Nanobody variants against the phosphocarrier protein HPr

The target is the bacterial phosphocarrier protein HPr.

Target sequence: MSEISQTVKITYESGLHARASTEFVRLAQRFEAEIKVSRSDGIGVDGKSIIAVMTLGAQLGDEIVIETVGSDAAEALEALIQLVRLDFHGV

Starting nanobody sequence: QVQLQESGGGLVQPGGSLRLSCAASGFTVNSSLMYWVRQAPEKGLEWVSTIIPHYGIEYYKESVKGRFTVSRDNAKNTLYLQMNSLKPEDAAQYYCATMRINESGQVLEYRGQGTQVTVSS

In silico complex, binder last:
């Protein structure tokens, strides 16, 4: 069982608001891996829960840590990191 | 070594179509996150489309949705971008790319040399 993580900076002007969180969770739910998301100074939350991800309160300039565990953990991490780096496709 | 080689660019009239190809070597397109970016004069790189081959997941920049389609041919280890209803705003150097995250958490990005798309009446 693979466990990997990566830190990524929020560059989206609106931060991890409701629409960005929704886009993140919709992608995360496509993978079998367990996904945890935290702020660099916080406790991780379920990355497949819209409410949990919104509650992180990450804003422009904040860093988040995405951790994935499971058979497709690497694929999930790569996809989610790209989504964040692309400002959630501008939603 | 990882190599990506784009082709299929050219001159087309507004409303026309082009199909870009990205021949990959050194890795398998079927198992990799692949994406297209473009660069117009005086602009930075702009993301166009992403495909995650294992799960049928495709994303498109809003301005190209319904006009562009990303796809792959696993037997040829090649990524495609079908571009329909081309507009002058689509003129750019188009690059295919892949991103991997290694076990150390480092992001490794690979990009080809690009192919030029010109749209003029």
């Amino acid at each position: 069982m693979s466990e990997i993580s990566q830190t990524v900076k929020i560059t989206y002007e609106s931060g991890l608001h409701a629409r960005a969180s929704t886009e993140f969770v919709r992608l995360a739910q496509r993978f079998e891996a367990e996904i945890k998301v935290s702020r660099s100074d916080g406790i991780g939350v379920d990355g497949k829960s819209i409410i949990a991800v919104m509650t992180l309160g990450a804003q422009l300039g904040d860093e988040i840590v995405i951790e994935t565990v499971g058979s497709d953990a690497a694929e999930a991490l790569e996809a989610l990191i790209q989504l964040v780096r692309l400002d959630f496709h501008g939603v | 070594q990882v190599q990506l080689q784009e082709s299929g660019g050219g001159l087309v009239q507004p409303g026309g179509s082009l199909r870009l190809s990205c021949a990959a070597s050194g890795f398998t397109v079927n198992s990799s996150l692949m994406y297209w970016v473009r660069q117009a004069p005086e602009k930075g790189l702009e993301w166009v489309s992403t495909i995650i081959p294992h799960y049928g997941i495709e994303y498109y920049k809003e301005s190209v949705k319904g006009r562009f389609t990303v796809s792959r041919d696993n037997a040829k280890n090649t990524l495609y971008l079908q571009m329909n209803s081309l507009k002058p705003e689509d003129a750019a150097q188009y690059y295919c790319a892949t991103m991997r995250i290694n076990e150390s958490g480092q992001v490794l990005e690979y990009r080809g040399q690009g192919t030029q798309v010109t749209v003029s009446s």

Every structure and every effect on binding described here is predicted by computation, not measured.

Val107Leu, in the nanobody's CDR3, scores far above the starting design and becomes the running best. Valine rests against target Arg85, whereas leucine only grazes Gln6, Ile81 and Arg85. The longer hydrophobic side chain may fit this patch better, but such light contacts do not explain the size of the gain.

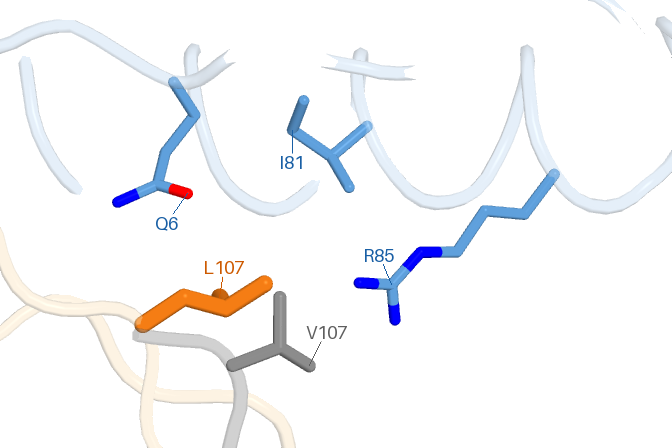
Val107Leu with target Gln6, Ile81 and Arg85, showing the old side chain in gray, the new one in orange and target residues in blue. These views use one predicted model apiece and draw its polar contacts as dashes; only those that persist from model to model count as bonds in the text.

Glu109Asp, also in CDR3, is predicted to be tolerated, leaving the running best unchanged. Both acids form a salt bridge with target Arg85, so in this background the shorter side chain appears to serve as well as the longer one.

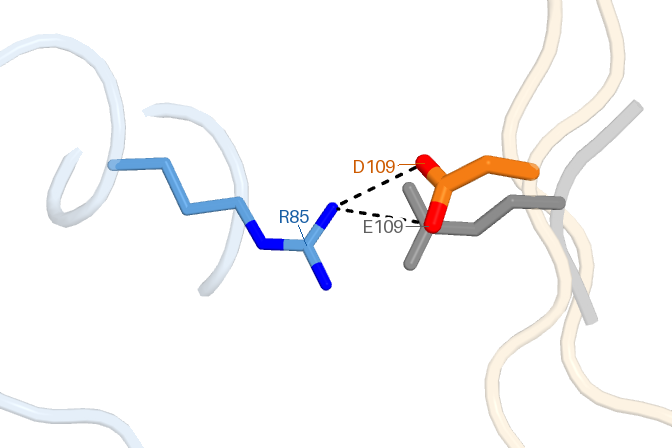
Glu109Asp with target Arg85.

With His54Arg in CDR2, computed binding goes up, and the edit is carried forward. Neither histidine nor arginine holds a steady contact with the target in this comparison, and binder Ile52 loses its packing against target Ala79. A positive charge might suit the acidic residues of the site, but the contacts do not account for the improvement.

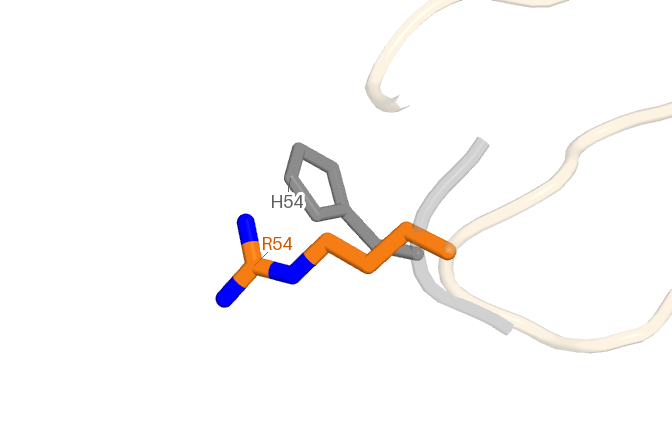
His54Arg, with no target residue near enough to draw.

Tyr55Lys/Glu103Leu/Gln106Thr ranks far lower than the running best and is dropped. In CDR2, Tyr55 packs against target Phe31 and Glu75 and hydrogen-bonds to Asp72. Lysine retains the Phe31 contact and a backbone hydrogen bond to target Arg30, and forms a salt bridge with Asp72, but it loses Glu75. In CDR3, position 103 has no steady contact and position 106 only brushes target Gln6, before and after, while binder Ile101 stops packing against Gln6. Losing the aromatic ring is a plausible cost, though the three edits cannot be separated.

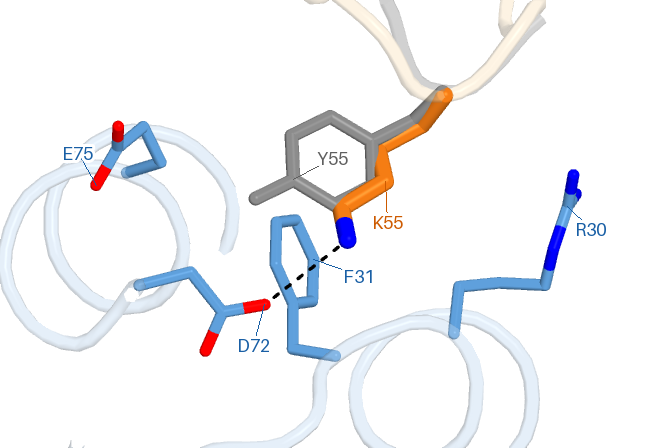
Tyr55Lys with target Arg30, Phe31, Asp72 and Glu75.

Glu58Ile/Arg100Ser/Glu109Asp is predicted to be advantageous, and all three edits join the running best. Their own contacts hardly change: position 58 in CDR2 has no steady partner, position 100 in CDR3 skims target Glu78, and position 109 keeps its salt bridge with target Arg85. Elsewhere, binder Tyr35, Ile52 and Arg54 gain packing against target Gln82, Ala79 and Asp72, respectively, while binder Leu33 loses Ala79 and binder Thr50 loses its hydrogen bond and packing with Gln82. The gain may reflect this resettling of the interface and cannot be assigned to one edit here.

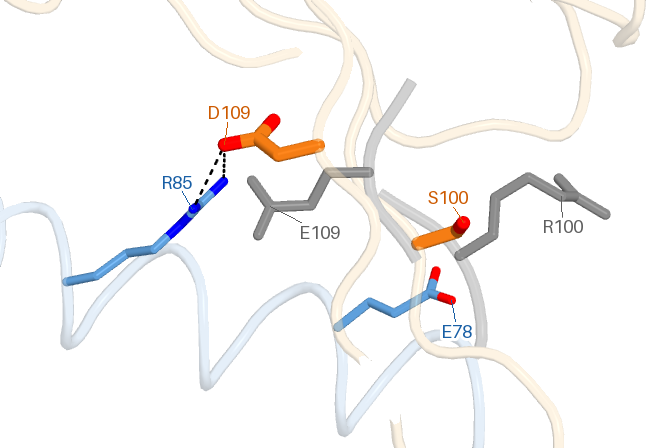
Glu109Asp and Arg100Ser with target Glu78 and Arg85.

Ile101Lys in CDR3 is predicted to diminish binding sharply. Isoleucine lies against target Gln6, Leu77, Glu78 and Ile81 and makes a backbone hydrogen bond to Glu78, whereas lysine holds no lasting contact. Binder Tyr55 also loses its hold on target Arg30, and gains elsewhere do not compensate. The patch formed by Leu77 and Ile81 probably needs a hydrophobic partner, even with an acid next to it.

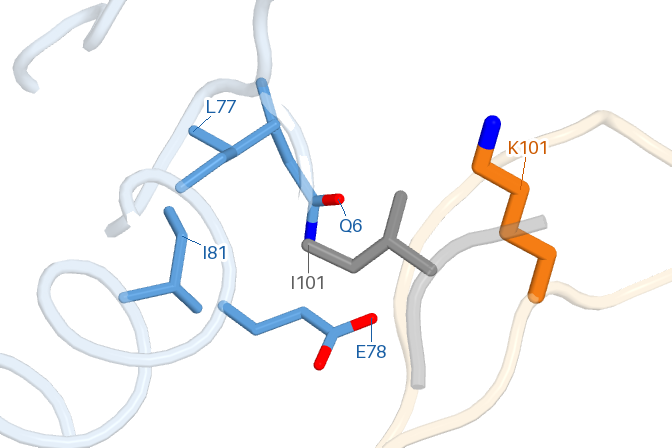
Ile101Lys with target Gln6, Leu77, Glu78 and Ile81.

Leu33Phe, in CDR1, scores far below the running best. Leucine touches target Glu78 and Gln82, while phenylalanine touches Ala79 and Gln82. Although some new contacts form, Glu78 also loses its packing with binder Met99 and its backbone hydrogen bond with binder Ile101, and binder Trp47 parts from target Leu86. The ring may be too bulky to sit against this helix without disturbing its neighbours.

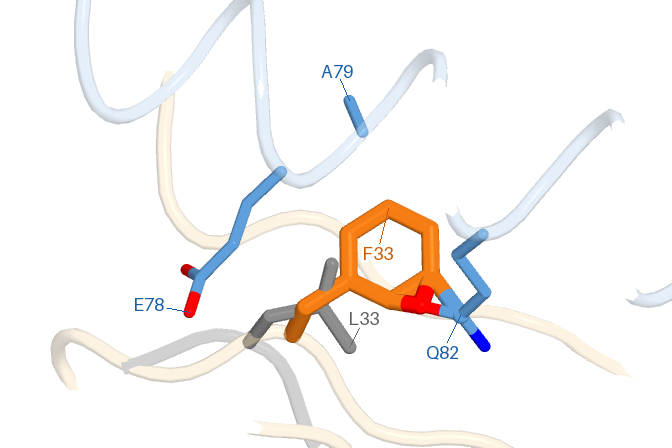
Leu33Phe with target Glu78, Ala79 and Gln82.

Leu33His is predicted to be strongly damaging. Like phenylalanine, histidine keeps target Gln82 but trades Glu78 for Ala79. Binder Tyr35 gains a hydrogen bond to Gln82, and target Ile81 packs against binder Leu107 in place of Ile101. Since rings of differing polarity both fare badly, leucine's shape is probably what suits this position.

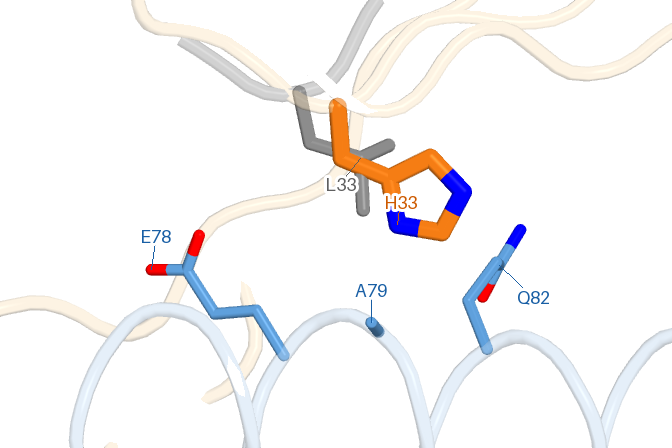
Leu33His with target Glu78, Ala79 and Gln82.

With Asp109Glu, which restores the starting residue, computed binding goes down, so aspartate stays. The salt bridge with target Arg85 survives and binder Thr50 regains target Gln82, but binder Ile101 loses its packing against target Gln6 and Ile81. The two acids ranked alike earlier, so the preference for the shorter one seems to depend on the edits since adopted at binder positions 54, 58 and 100.

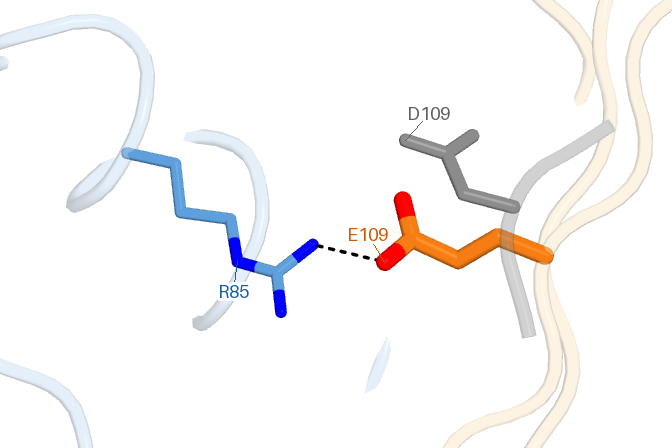
Asp109Glu with target Arg85.

Gln106Thr on its own ranks about level with the running best and is not kept. Either side chain makes only glancing contact with target Gln6. This suggests that the edit was not the main cause of the drop seen with Tyr55Lys/Glu103Leu/Gln106Thr.

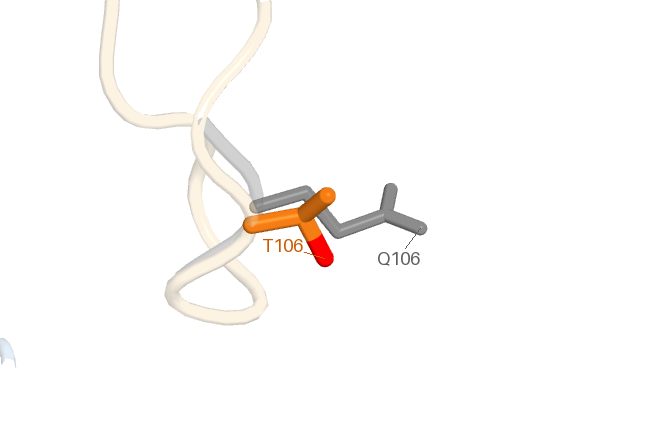
Gln106Thr, with no target residue close enough to be shown.

Tyr55His is predicted to be tolerated, with no real gain, and tyrosine stays. Histidine preserves the backbone hydrogen bond to target Arg30, the packing against Phe31 and the hydrogen bond to Asp72. Its other packing shifts from Arg30 to target Glu75, while binder Arg54 stops packing against Asp72 and Glu75. A smaller ring with a polar group can apparently do much of tyrosine's work.

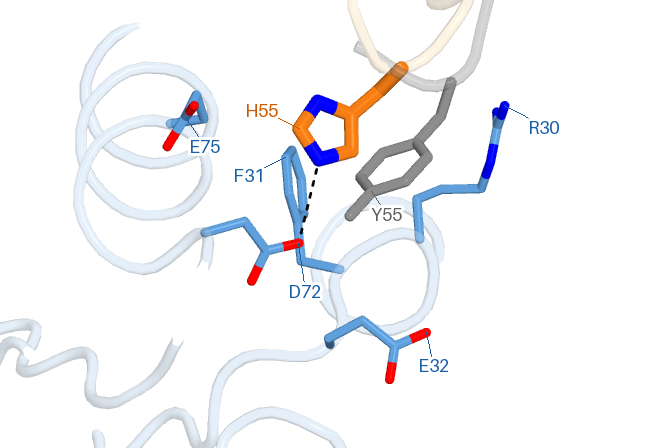
Tyr55His with target Arg30, Phe31, Glu32, Asp72 and Glu75.

Thr50Leu in CDR2 ranks far lower than the running best. Threonine lies just within reach of target Gln82 and Leu86, and leucine packs against both. Binder Ile52 and Arg54 also gain contacts, but binder Tyr55 loses its backbone hydrogen bond to target Arg30. The larger side chain may push CDR2 out of position, which would explain why more packing does not help.

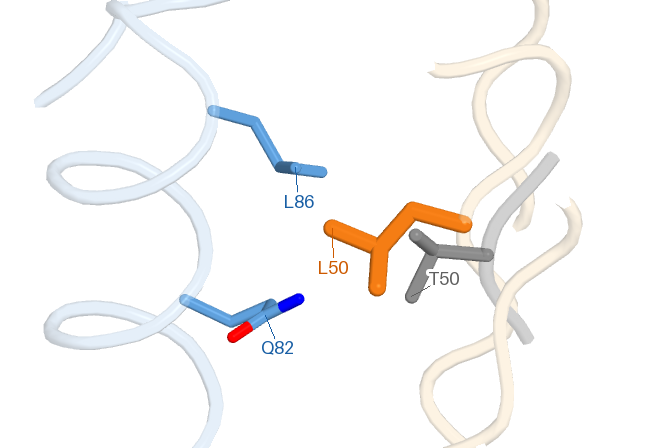
Thr50Leu with target Gln82 and Leu86.

For Tyr59Asn/Gly105Asn/Leu107Gly, computed binding goes down steeply. In the running best, Tyr59 in CDR2 lies against target Leu27 and His89, Gly105 in CDR3 makes a backbone hydrogen bond to target Gln6, and Leu107 now packs against target Arg85. The variant cannot be placed reliably on HPr, so its contacts are unknown. Shrinking two packing side chains could be responsible, as could replacing a flexible glycine.

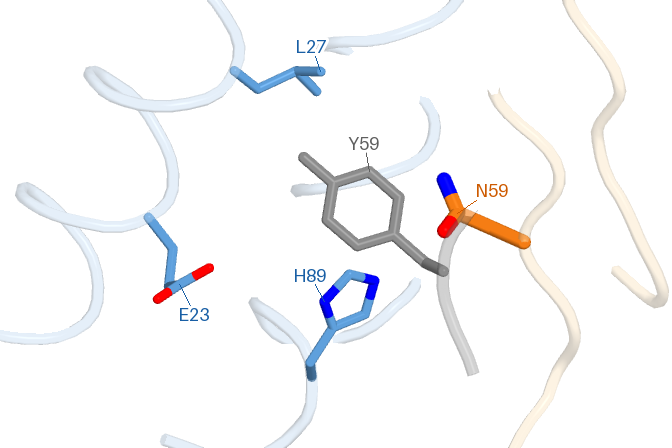
Tyr59Asn with target Glu23, Leu27 and His89.

Tyr55Arg/Leu107Ile/Asp109His is predicted to be severely damaging, and it yields no dependable model of the complex. The edits remove the ring that meets target Arg30, Phe31 and Asp72, reshape the side chain resting on target Arg85, and take away the acid paired with that arginine. Any of these could contribute.

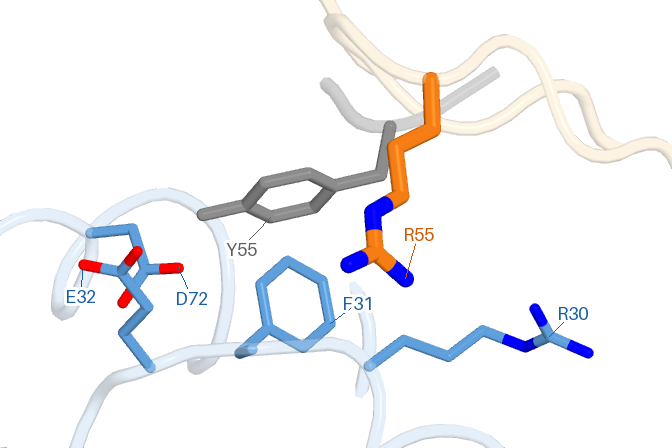
Tyr55Arg with target Arg30, Phe31, Glu32 and Asp72.

Arg54Tyr/Tyr55Trp/Ile57Phe scores far below the running best, and its position on the target is uncertain. Before these edits, Arg54 packs against target Asp72 and Glu75 and forms a salt bridge with the latter, while Ile57 fits against target Leu27, Arg30 and Phe31 beside binder Tyr55. Three large aromatic side chains may crowd CDR2, and the charge pair is removed as well, but no single cause is isolated.

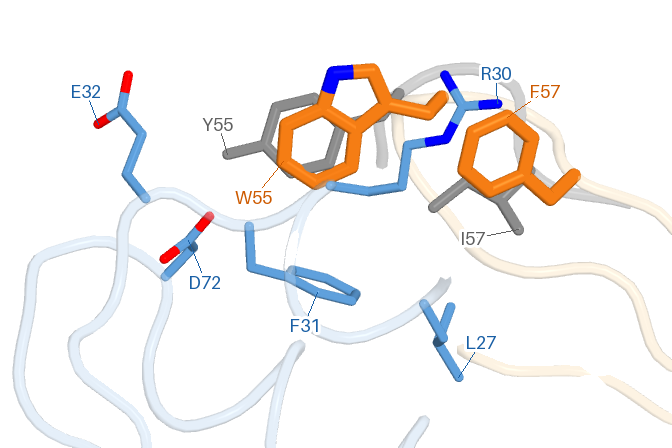
Tyr55Trp and Ile57Phe with target Leu27, Arg30, Phe31, Glu32 and Asp72.

Tyr55Lys/Ser100Gly/Ile101Trp is predicted to diminish binding greatly, leaving no trustworthy arrangement to inspect. Ser100 only brushes target Glu78, whereas binder Tyr55 and Ile101 are closely engaged and are the likelier sources of the loss. Tryptophan may be too large for the spot beside target Leu77 and Ile81, though glycine could also loosen CDR3.

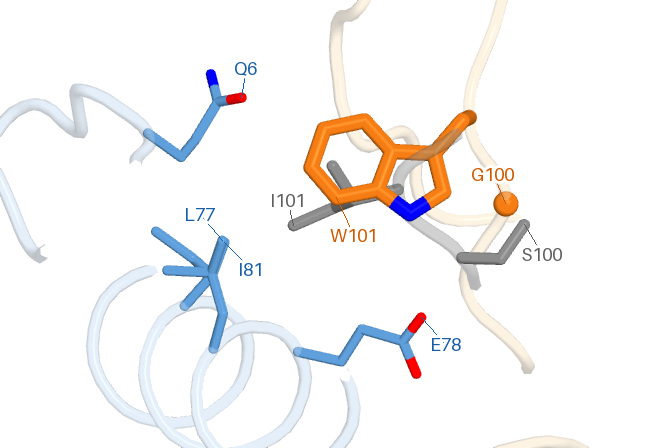
Ile101Trp and Ser100Gly with target Gln6, Leu77, Glu78 and Ile81.

Ser100Asn leaves computed binding about the same, and serine is retained. Asparagine makes only marginal contact with target Glu78, as serine and the original arginine do. This side chain seems to contribute little directly to the interface.

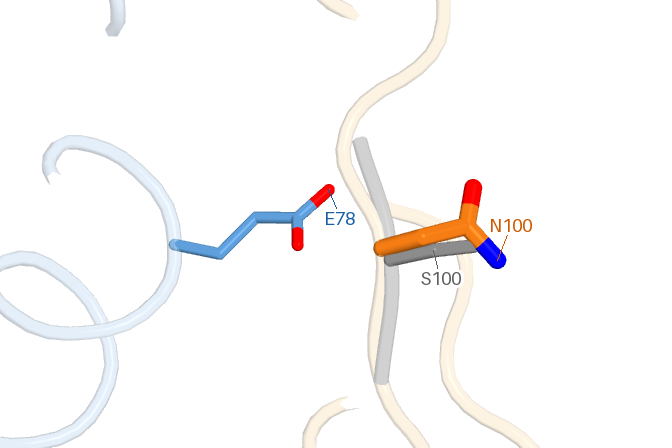
Ser100Asn with target Glu78.

Met99Asp in CDR3 ranks far lower than the running best. Methionine lies along target Glu78, Ile81 and Gln82, while the aspartate variant has no reliable placement. The likely reason is that a long nonpolar side chain gives way to a short acid, which would cover Ile81 poorly and could repel Glu78.

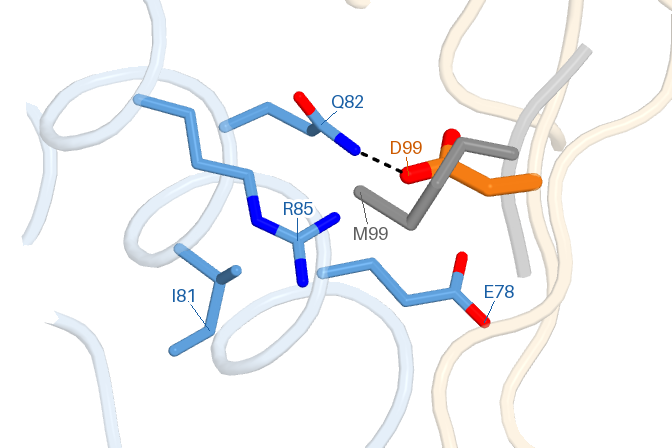
Met99Asp with target Glu78, Ile81, Gln82 and Arg85.

Tyr35Leu in CDR1 is predicted to be highly damaging. Both side chains pack against target Gln82, so the direct contact does not explain the loss. Binder Leu33, however, shifts from target Glu78 to Ala79, and binder Arg54 no longer packs against target Asp72 and Glu75, although binder Tyr55 picks up Glu75. The tyrosine at position 35 may help set how the nanobody sits on the helix.

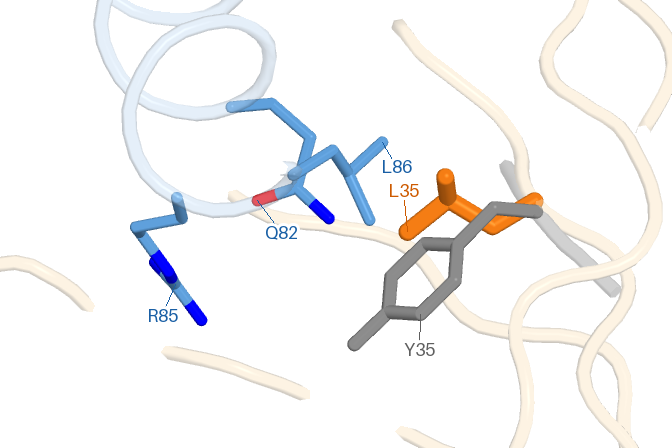
Tyr35Leu with target Gln82, Arg85 and Leu86.

The best design overall carries His54Arg/Glu58Ile/Arg100Ser/Val107Leu/Glu109Asp. It ranks far higher than the start, and its interface is predicted with confidence.

Final nanobody sequence: QVQLQESGGGLVQPGGSLRLSCAASGFTVNSSLMYWVRQAPEKGLEWVSTIIPRYGIIYYKESVKGRFTVSRDNAKNTLYLQMNSLKPEDAAQYYCATMSINESGQLLDYRGQGTQVTVSS

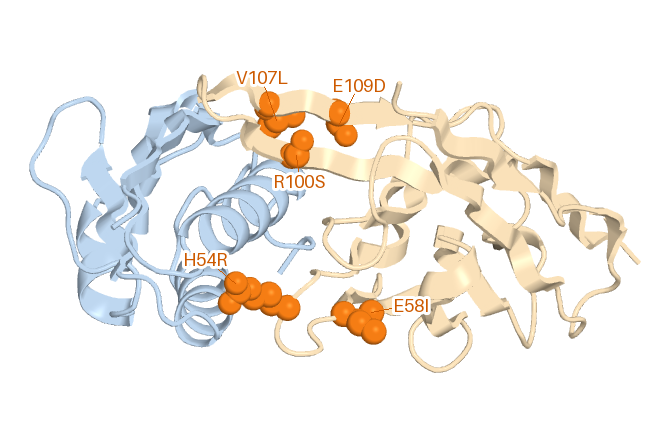
The whole final complex, with the target in pale blue, the binder in pale orange and side chains that differ from the start as orange spheres.

Against HPr, the predictions favor nonpolar, non-aromatic side chains along the target helix that bears Leu77, Glu78, Ile81, Gln82 and Arg85. The binder supplies Leu33, Met99, Ile101 and Leu107, supported by the ring of Tyr35 and by an acid at position 109 that pairs with target Arg85, preferably aspartate in the final background. In CDR2, they favor arginine at 54 near target Asp72 and Glu75, and a hydrogen-bonding ring at 55, either tyrosine or histidine. Binder Trp47, Ile52, Ile57 and Tyr59 add packing and Gly105 adds a backbone hydrogen bond, though none of these is varied alone. Binder positions 100 and 106 accept other small polar residues.

The predictions disfavor aspartate at binder position 99, lysine at 101, rings at 33, and leucine at 35 or 50. Combined edits that strip packing side chains, put a positive charge at 55 or load CDR2 with large aromatics also rank poorly. An added contact is not enough to raise predicted binding, especially when contacts elsewhere in the interface are lost.